The target was an inorganic diphosphatase from Bacillota.

Target sequence: MTSKQSIQKTQLSKTKKHTLKVTIDRPIGYTDKFGNVYPLNYGFVEGVIGGDGEEQDVYVLSRKISEPIDTFQGDLIAVITRNDDVEDKWVVAAPNENFTIEEIREKVHFIEQYFDSEIKLI

Starting minibinder sequence: QTISKEEVFEVFRQYPPKFAPPFIEEFDRFAGGSDRFTEEDLDRIGAELAKIFHPRDVRRYIRRVKRRMAQ

The two are predicted to dock like this:
Amino acid sequence: MTSKQSIQKTQLSKTKKHTLKVTIDRPIGYTDKFGNVYPLNYGFVEGVIGGDGEEQDVYVLSRKISEPIDTFQGDLIAVITRNDDVEDKWVVAAPNENFTIEEIREKVHFIEQYFDSEIKLI
Amino acid sequence: QTISKEEVFEVFRQYPPKFAPPFIEEFDRFAGGSDRFTEEDLDRIGAELAKIFHPRDVRRYIRRVKRRMAQ
């Protein structure tokens, strides 16, 4: 939505929260063949295709959930762009939980340390 | 239409150094001495790689190779 109508933006401010259902395919504790151990739940949003042609990847953050789960529903709070890649990553957080950029960076460091990436809050 | 093994590995190395070497090693093993690959070859090798690596990661690697192949 690139329209500059201020009334629309004001009326939609509370819908700026994009509630998403995430399917978890790399839960907390998952160890990949590269030796990464996932300290958070990670998955994808079905039906949303990212820039690389696969379903949109998501890091899940929650202050309340610290165990492996199969699905998660929460709000899109940030996008992580990689400067030399068409693939973005989304950050979805539990409803009514807020995270600073620095908190997000710390949580995703386990993978994002290997990429030249930038975090942008929604 | 085909792609050389050298070009395939160049595509894989666009990922960070930590990820590329294990993927290259297993790809080369399933390549069975071949130096050029059709789309069918890539799909066959990808199916084997998906038994070792996460299937979504394999699909990403293979799709990027196919994208290079179409250039």

All structures and binding changes described here were predicted by computation, and none was checked by measurement.

The first step made the swap I52E in helix 3 of the binder, where Ile52 had rested against target Lys33. With I52E in place, predicted binding was stronger than for the starting design. Glu52 only grazed Lys33, while binder Lys18 gained a hydrogen bond to the backbone of target Phe34. An acid may have suited the lysine's surroundings better than a hydrophobic group, although no salt bridge formed. This variant became the baseline.

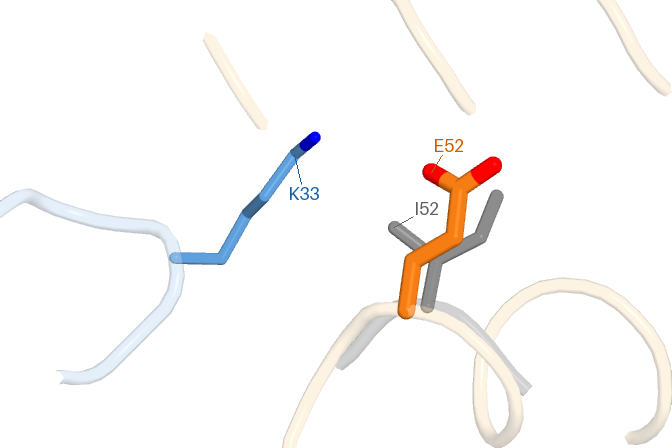
I52E beside target Lys33, with the old side chain in gray, the new one in orange and the target in blue. The close-ups each come from a single predicted structure, whose polar contacts are dashed; the discussion ignores those that don't recur across predictions.

Also in helix 3, A47R replaced an alanine that had no lasting contact with the target. Relative to the baseline, the variant was predicted to bind about the same. The arginine found no steady partner either, which probably explained the tie, and Ala47 stayed.

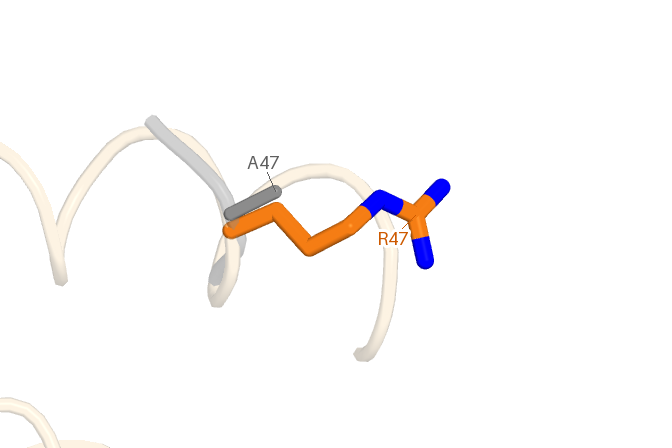
A47R, with no target residue near enough to be drawn.

K18T changed the binder loop lysine that hydrogen-bonded to the backbone of target Phe34 and lay against Phe34 and Tyr114. Modelled binding suffered. Thr18 kept only the Tyr114 contact, suggesting that it was too short to span both target residues. The baseline kept its lysine.

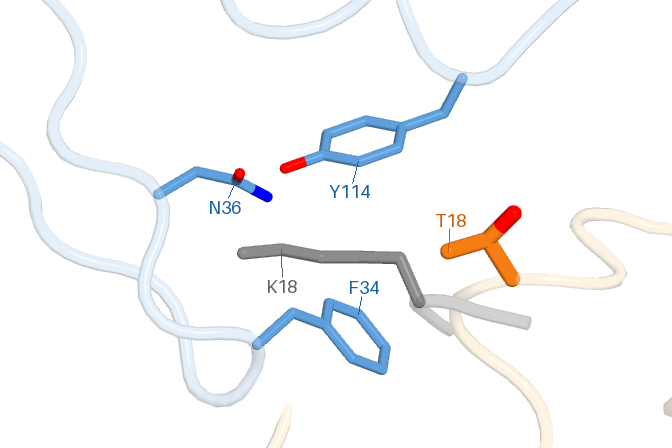
K18T with target Phe34, Asn36 and Tyr114.

The next step was F19Y/D41E. Binder Phe19, in helix 2, had nestled among target Phe34, Tyr114 and Phe115, whereas binder Asp41 had no steady partner. Against the baseline, the pair lost on predicted binding and was dropped. Tyr19 hydrogen-bonded to target Asn36 but gave up Phe115, binder Lys18 lost its backbone bond, and Glu41 stayed out of contact. The added hydroxyl may have disturbed the aromatic fit, though it was not tested alone.

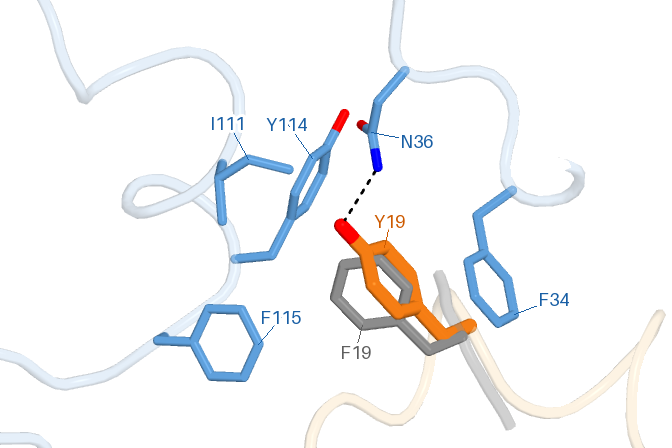
F19Y among target Phe34, Asn36, Tyr114 and Phe115.

R64E/R67V replaced two arginines in helix 4. Arg64 had formed a salt bridge with target Asp85, and Arg67 a hydrogen bond to the backbone of target Asp52. Computed affinity after these swaps improved. Glu64 merely brushed target Val86, Val67 had no stable contact, and binder Arg60 stopped leaning on target Glu54, so the contacts did not explain the gain. Both swaps entered the baseline.

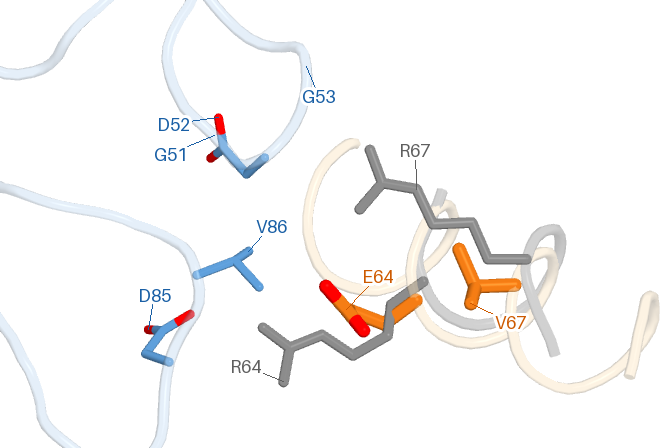
R64E/R67V with target Asp52, Gly53, Asp85 and Val86.

P16L/F53D/R56P altered three binder sites. Pro16 had lain against target Tyr114 and Phe115, and Phe53 against target Lys33 and Phe34. Arg56 had formed salt bridges with target Asp25 and Asp57 and touched Phe44, close to the like charge of target Arg26. With these swaps in place, expected binding was far weaker than for the baseline, which was retained. No reliable bound arrangement emerged. Lost packing, lost salt bridges and a proline within helix 4 could each have contributed.

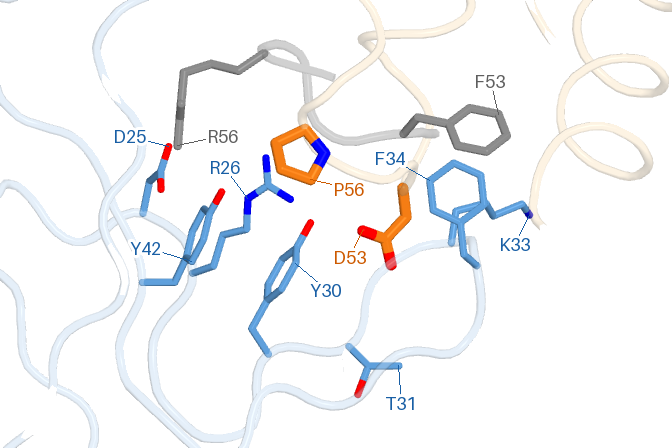
R56P and F53D laid onto the earlier design's pose, near target Asp25, Arg26, Lys33 and Phe34.

F53V/R56K revisited the binder ring beside target Lys33 and Phe34 and the arginine bridging target Asp25 and Asp57. Relative to the baseline, this variant was predicted to bind far worse, and it was set aside. It could not be placed on the target with confidence. Since the swaps preserved hydrophobicity and charge, side-chain size or shape probably mattered at one or both positions.

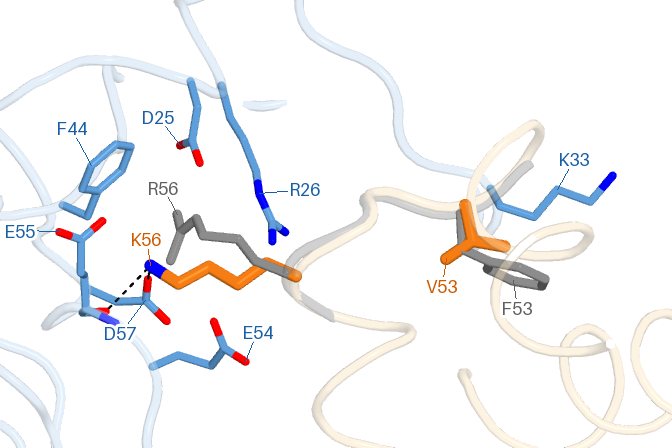
R56K and F53V with target Asp25, Lys33, Phe44 and Asp57.

R60Q/R63A came next, in helix 4. Arg60 had formed salt bridges with target Asp52, Asp57 and Glu87, while Arg63 had paired with target Glu54, touched Gly53 and bonded to the backbone of Asp52. Predicted binding suffered, and both arginines stayed. Gln60 still touched Asp52 and hydrogen-bonded to Glu87, but Ala63 hardly reached Asp52. Neutral side chains seemed a poorer match for this acidic patch.

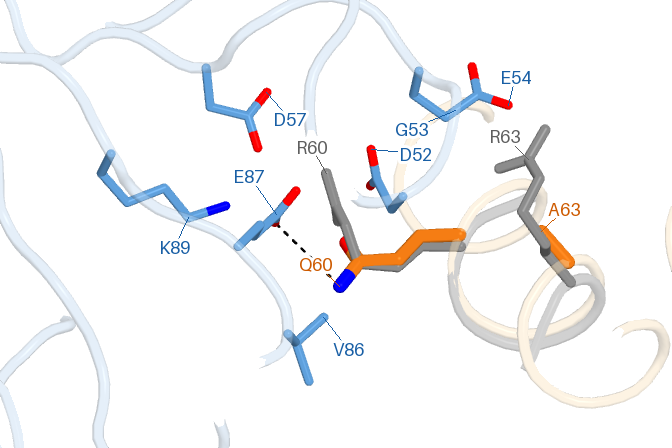
R60Q/R63A facing target Asp52, Glu54, Asp57 and Glu87.

H54V replaced a binder loop histidine that hydrogen-bonded to target Asp25 and leaned on Arg26. Against the baseline, it lost heavily on computed binding and was not kept. Val54 still met Arg26, but its side chain could not form the hydrogen bond. Binder Asp57 also came near target Asp57, and the packing of binder Arg60 and Arg63 changed. The missing bond and the facing negative charges were plausible causes.

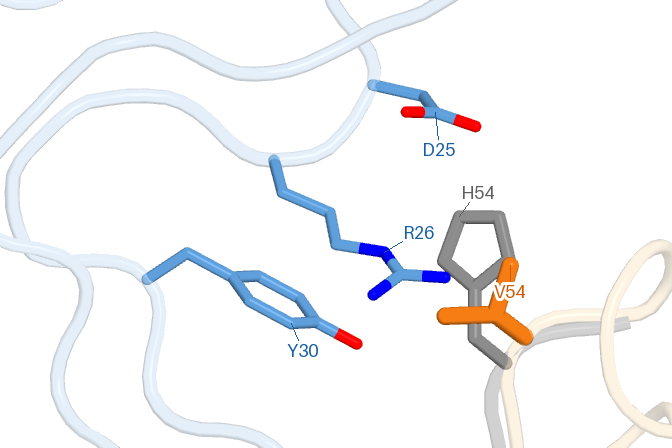
H54V with target Asp25, Arg26 and Tyr30.

P22F/F23W/F53D changed binder residues around target Phe34. Pro22 had pressed against that ring, Phe23 had skimmed it, and Phe53 had contacted both it and Lys33. Predicted affinity after the swaps was greatly reduced, so the baseline held. Phe22 touched Lys33 and Phe34, Trp23 remained marginal, and Asp53 formed a salt bridge with Lys33 but left Phe34. The new charge pair may have been a poor trade for aromatic packing, though the bulkier residues in helix 2 could also have hurt.

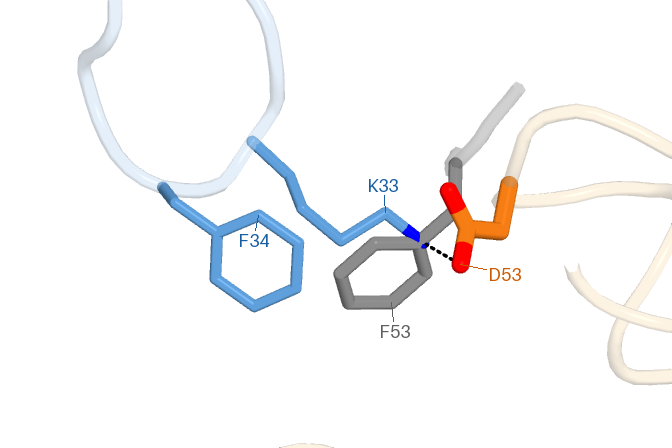
F53D beside target Lys33 and Phe34.

In D35E/H54V/Y61Q, binder Asp35 had no regular target contact, His54 had engaged target Asp25 and Arg26, and Tyr61 had rested on target Phe34. With the three swaps in place, modelled binding was far weaker than for the baseline, and none was adopted. The complex had no dependable pose. H54V had been very costly alone and might have sufficed here, leaving the effects of the other two unknown.

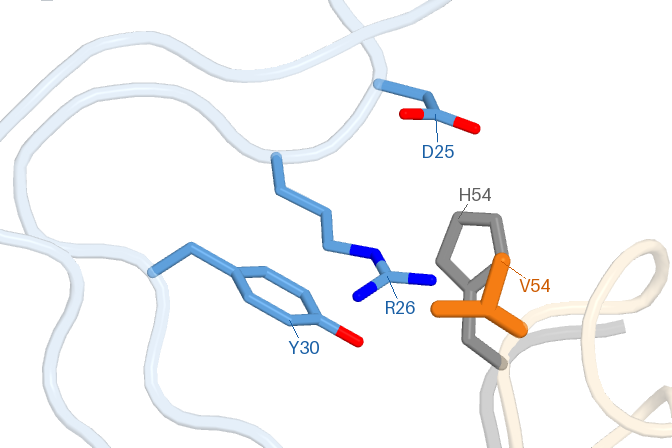
H54V near target Asp25, Arg26 and Tyr30.

The single swap D57V replaced the binder aspartate in helix 4 that formed a salt bridge with target Arg26. Relative to the baseline, it was expected to bind far worse. No convincing placement was found, and the aspartate was kept. Target Arg26 lay close to binder Arg56 and Arg60, so the acid probably helped offset this cluster of positive charges, as valine could not.

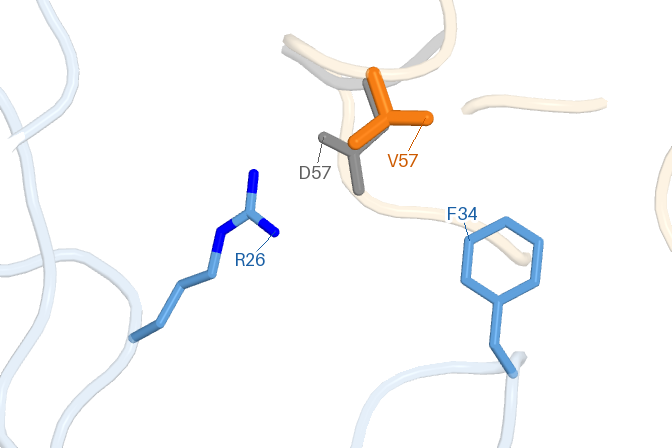
D57V laid onto the earlier design's pose, with target Arg26 and Phe34.

F19I returned to the binder ring that contacted target Phe34, Tyr114 and Phe115. Computed binding suffered badly, and Phe19 remained. Ile19 reached only Phe34, although binder Lys18 gained a hydrogen bond to Tyr114. Both isoleucine and the earlier tyrosine had lost Phe115, which suggested that a plain phenyl ring fitted this aromatic cluster better than a branched chain or a hydroxylated ring.

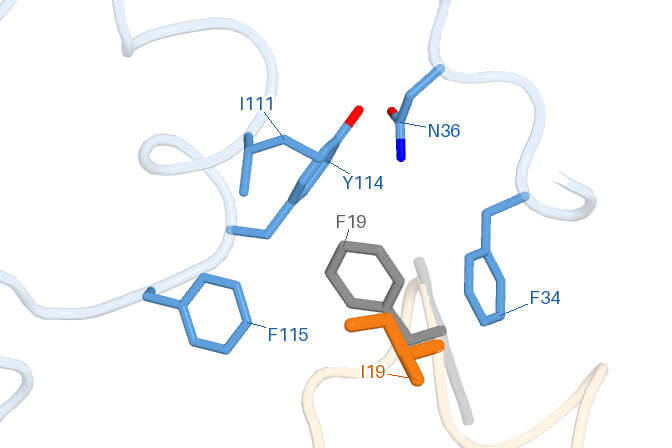
F19I among target Phe34, Ile111, Tyr114 and Phe115.

F19S/R56L/D57A changed that same ring along with binder Arg56, the partner of target Asp25 and Asp57, and binder Asp57, the partner of target Arg26. Against the baseline, the variant lost by a wide margin on predicted binding and was discarded. Its position on the target was uncertain. Removing aromatic packing and salt bridges together probably left too little to hold it, in line with the single swaps at positions 19 and 57.

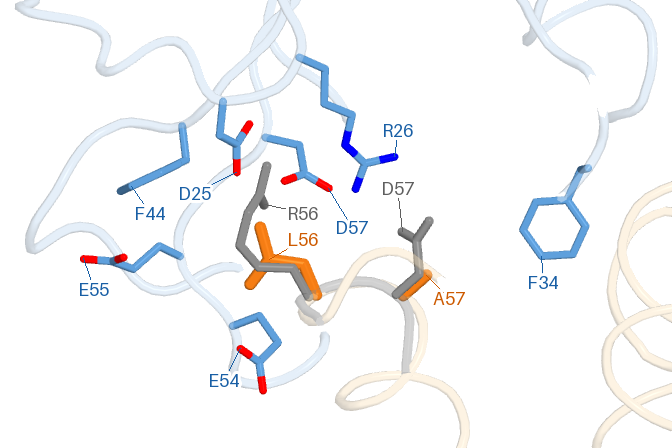
R56L and D57A laid onto the earlier design's pose, near target Asp25, Arg26, Phe44 and Asp57.

The next step, P16A/R56H, replaced the proline beside target Tyr114 and Phe115 and the arginine between target Asp25 and Asp57. Expected affinity afterward was sharply reduced, and neither swap was carried forward. The model gave no trustworthy contacts to inspect. Histidine, being shorter and mostly neutral, was unlikely to sustain the salt bridges, but a cost from losing Pro16 could not be excluded.

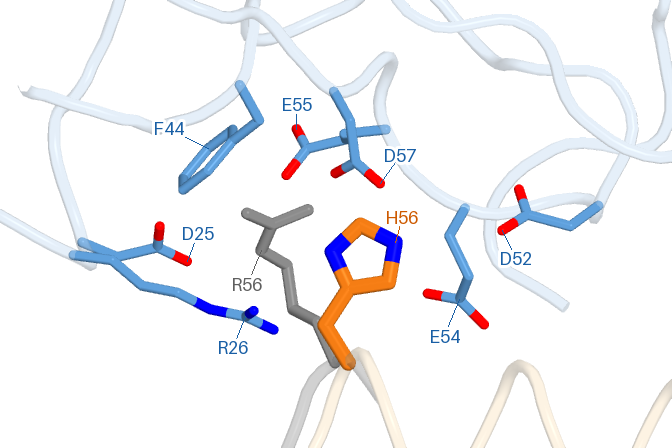
R56H with target Asp25, Arg26, Phe44 and Asp57.

H54E/R56K altered both binder residues that engaged target Asp25, one by a hydrogen bond and the other by a salt bridge. With the pair in place, predicted binding was far weaker than for the baseline, which stood. The binding mode was unresolved. Glu54 may have repelled Asp25, and lysine lacked the broad guanidinium group with which arginine could span neighboring acids.

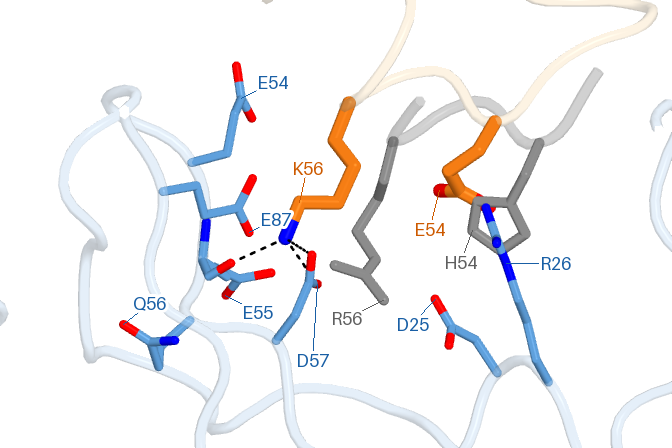
R56K and H54E with target Asp25, Arg26, Glu55 and Asp57.

K18R/E52V/H54P followed. Binder Lys18 had bonded to the backbone of target Phe34 and touched Tyr114, Glu52 had grazed target Lys33, and His54 had met target Asp25 and Arg26. Relative to the baseline, the variant was modelled to bind far worse and was rejected. The binder shifted, with Arg18 contacting target Tyr114 and the backbone of Phe115, Val52 meeting Asp32 and Phe34, and Pro54 meeting Tyr42 and Ile111. Binder Phe19 and Pro22 both left Phe34. Losing the histidine's hydrogen bond may have allowed the move, though no swap could be singled out.

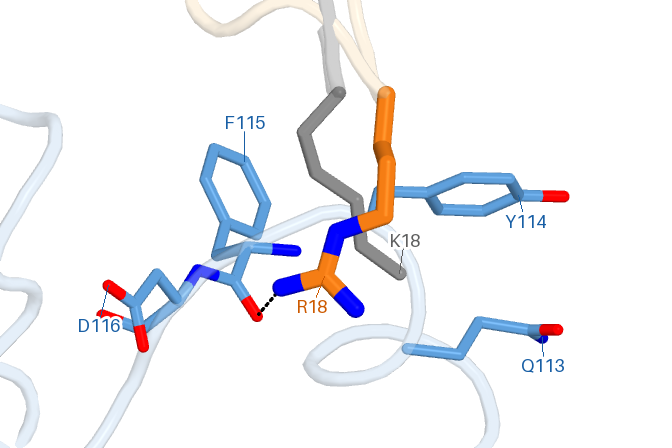
K18R with target Gln113, Tyr114, Phe115 and Asp116, the old binder laid onto the new pose.

Y15L/P22V/E64R involved binder Tyr15, which had no steady target contact, Pro22, which lay on target Phe34, and Glu64, which brushed target Val86. Predicted binding improved, and all three swaps joined the baseline. Leu15 stayed out of contact, Val22 kept Phe34, and the restored Arg64 paired again with target Asp85. Binder Phe23 settled against Phe34, and Lys18 exchanged its backbone bond for hydrogen bonds to target Asn36 and Tyr114. The salt bridge, the fuller packing or both may have helped.

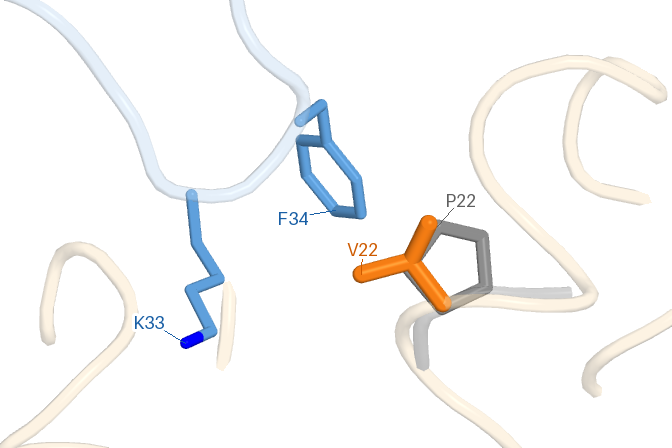
P22V beside target Lys33 and Phe34.

G33E replaced a binder loop glycine that made no consistent contact with the target. Against the baseline, it roughly tied on predicted binding. Glu33 likewise found no partner, probably because it lay outside the interface, and the glycine was kept.

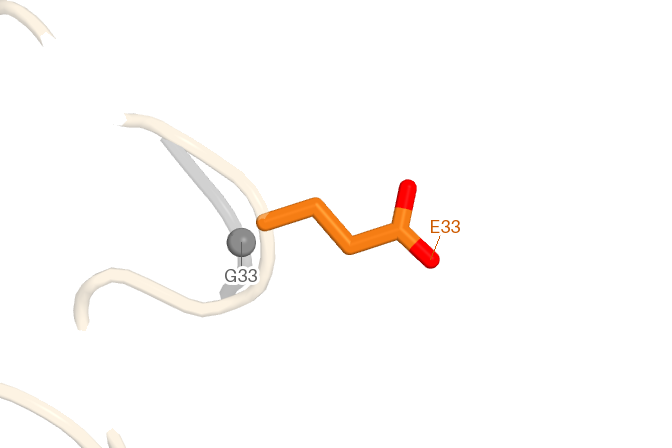
G33E, with no target residue within drawing distance.

The best design overall came from the Y15L/P22V/E64R step and was predicted to bind far better than the start, with a confidently modelled interface. It differed from the start by Y15L/P22V/I52E/R67V, since position 64 had returned to arginine.

Final sequence: QTISKEEVFEVFRQLPPKFAPVFIEEFDRFAGGSDRFTEEDLDRIGAELAKEFHPRDVRRYIRRVKVRMAQ

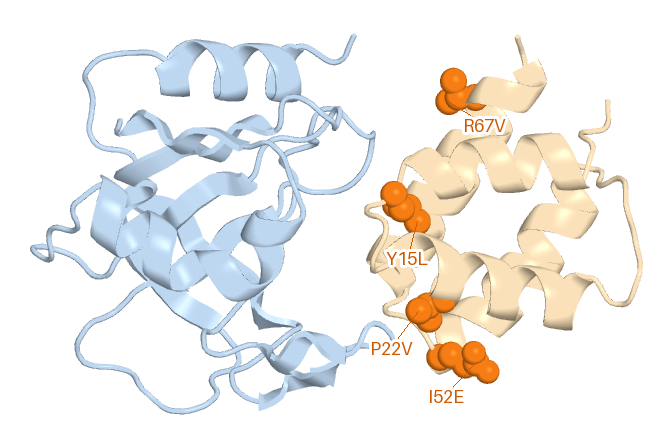
The whole final complex, with the target in pale blue, the binder in pale orange and side chains that differ from the start as orange spheres.

Taken together, the predictions favored a binder that matched both an aromatic patch and a largely acidic one. Target Phe34, Tyr114 and Phe115 were best served by phenylalanine at binder position 19, with a long, hydrogen-bonding lysine at 18. Binder Pro16, Val22, Phe23 and Phe53 supplied the surrounding nonpolar packing, although none was tested alone. Nearby, glutamate was preferred to isoleucine at binder position 52.

On the charged side, the predictions favored histidine at 54 for target Asp25, arginine at 56 for target Asp25 and Asp57, and aspartate at 57 for target Arg26. Arginines at 59, 60, 63 and 64 faced target Asp52, Glu54, Asp85 and Glu87. The evidence was clearest for binder Phe19, His54 and Asp57, where single swaps to branched hydrophobic residues greatly weakened predicted binding. The models also argued against neutralizing Arg60 and Arg63 together, and against every combination that replaced Phe53 or Arg56, even when hydrophobicity or charge was preserved. Adding charge away from the interface, at binder position 33 or 47, brought no predicted benefit.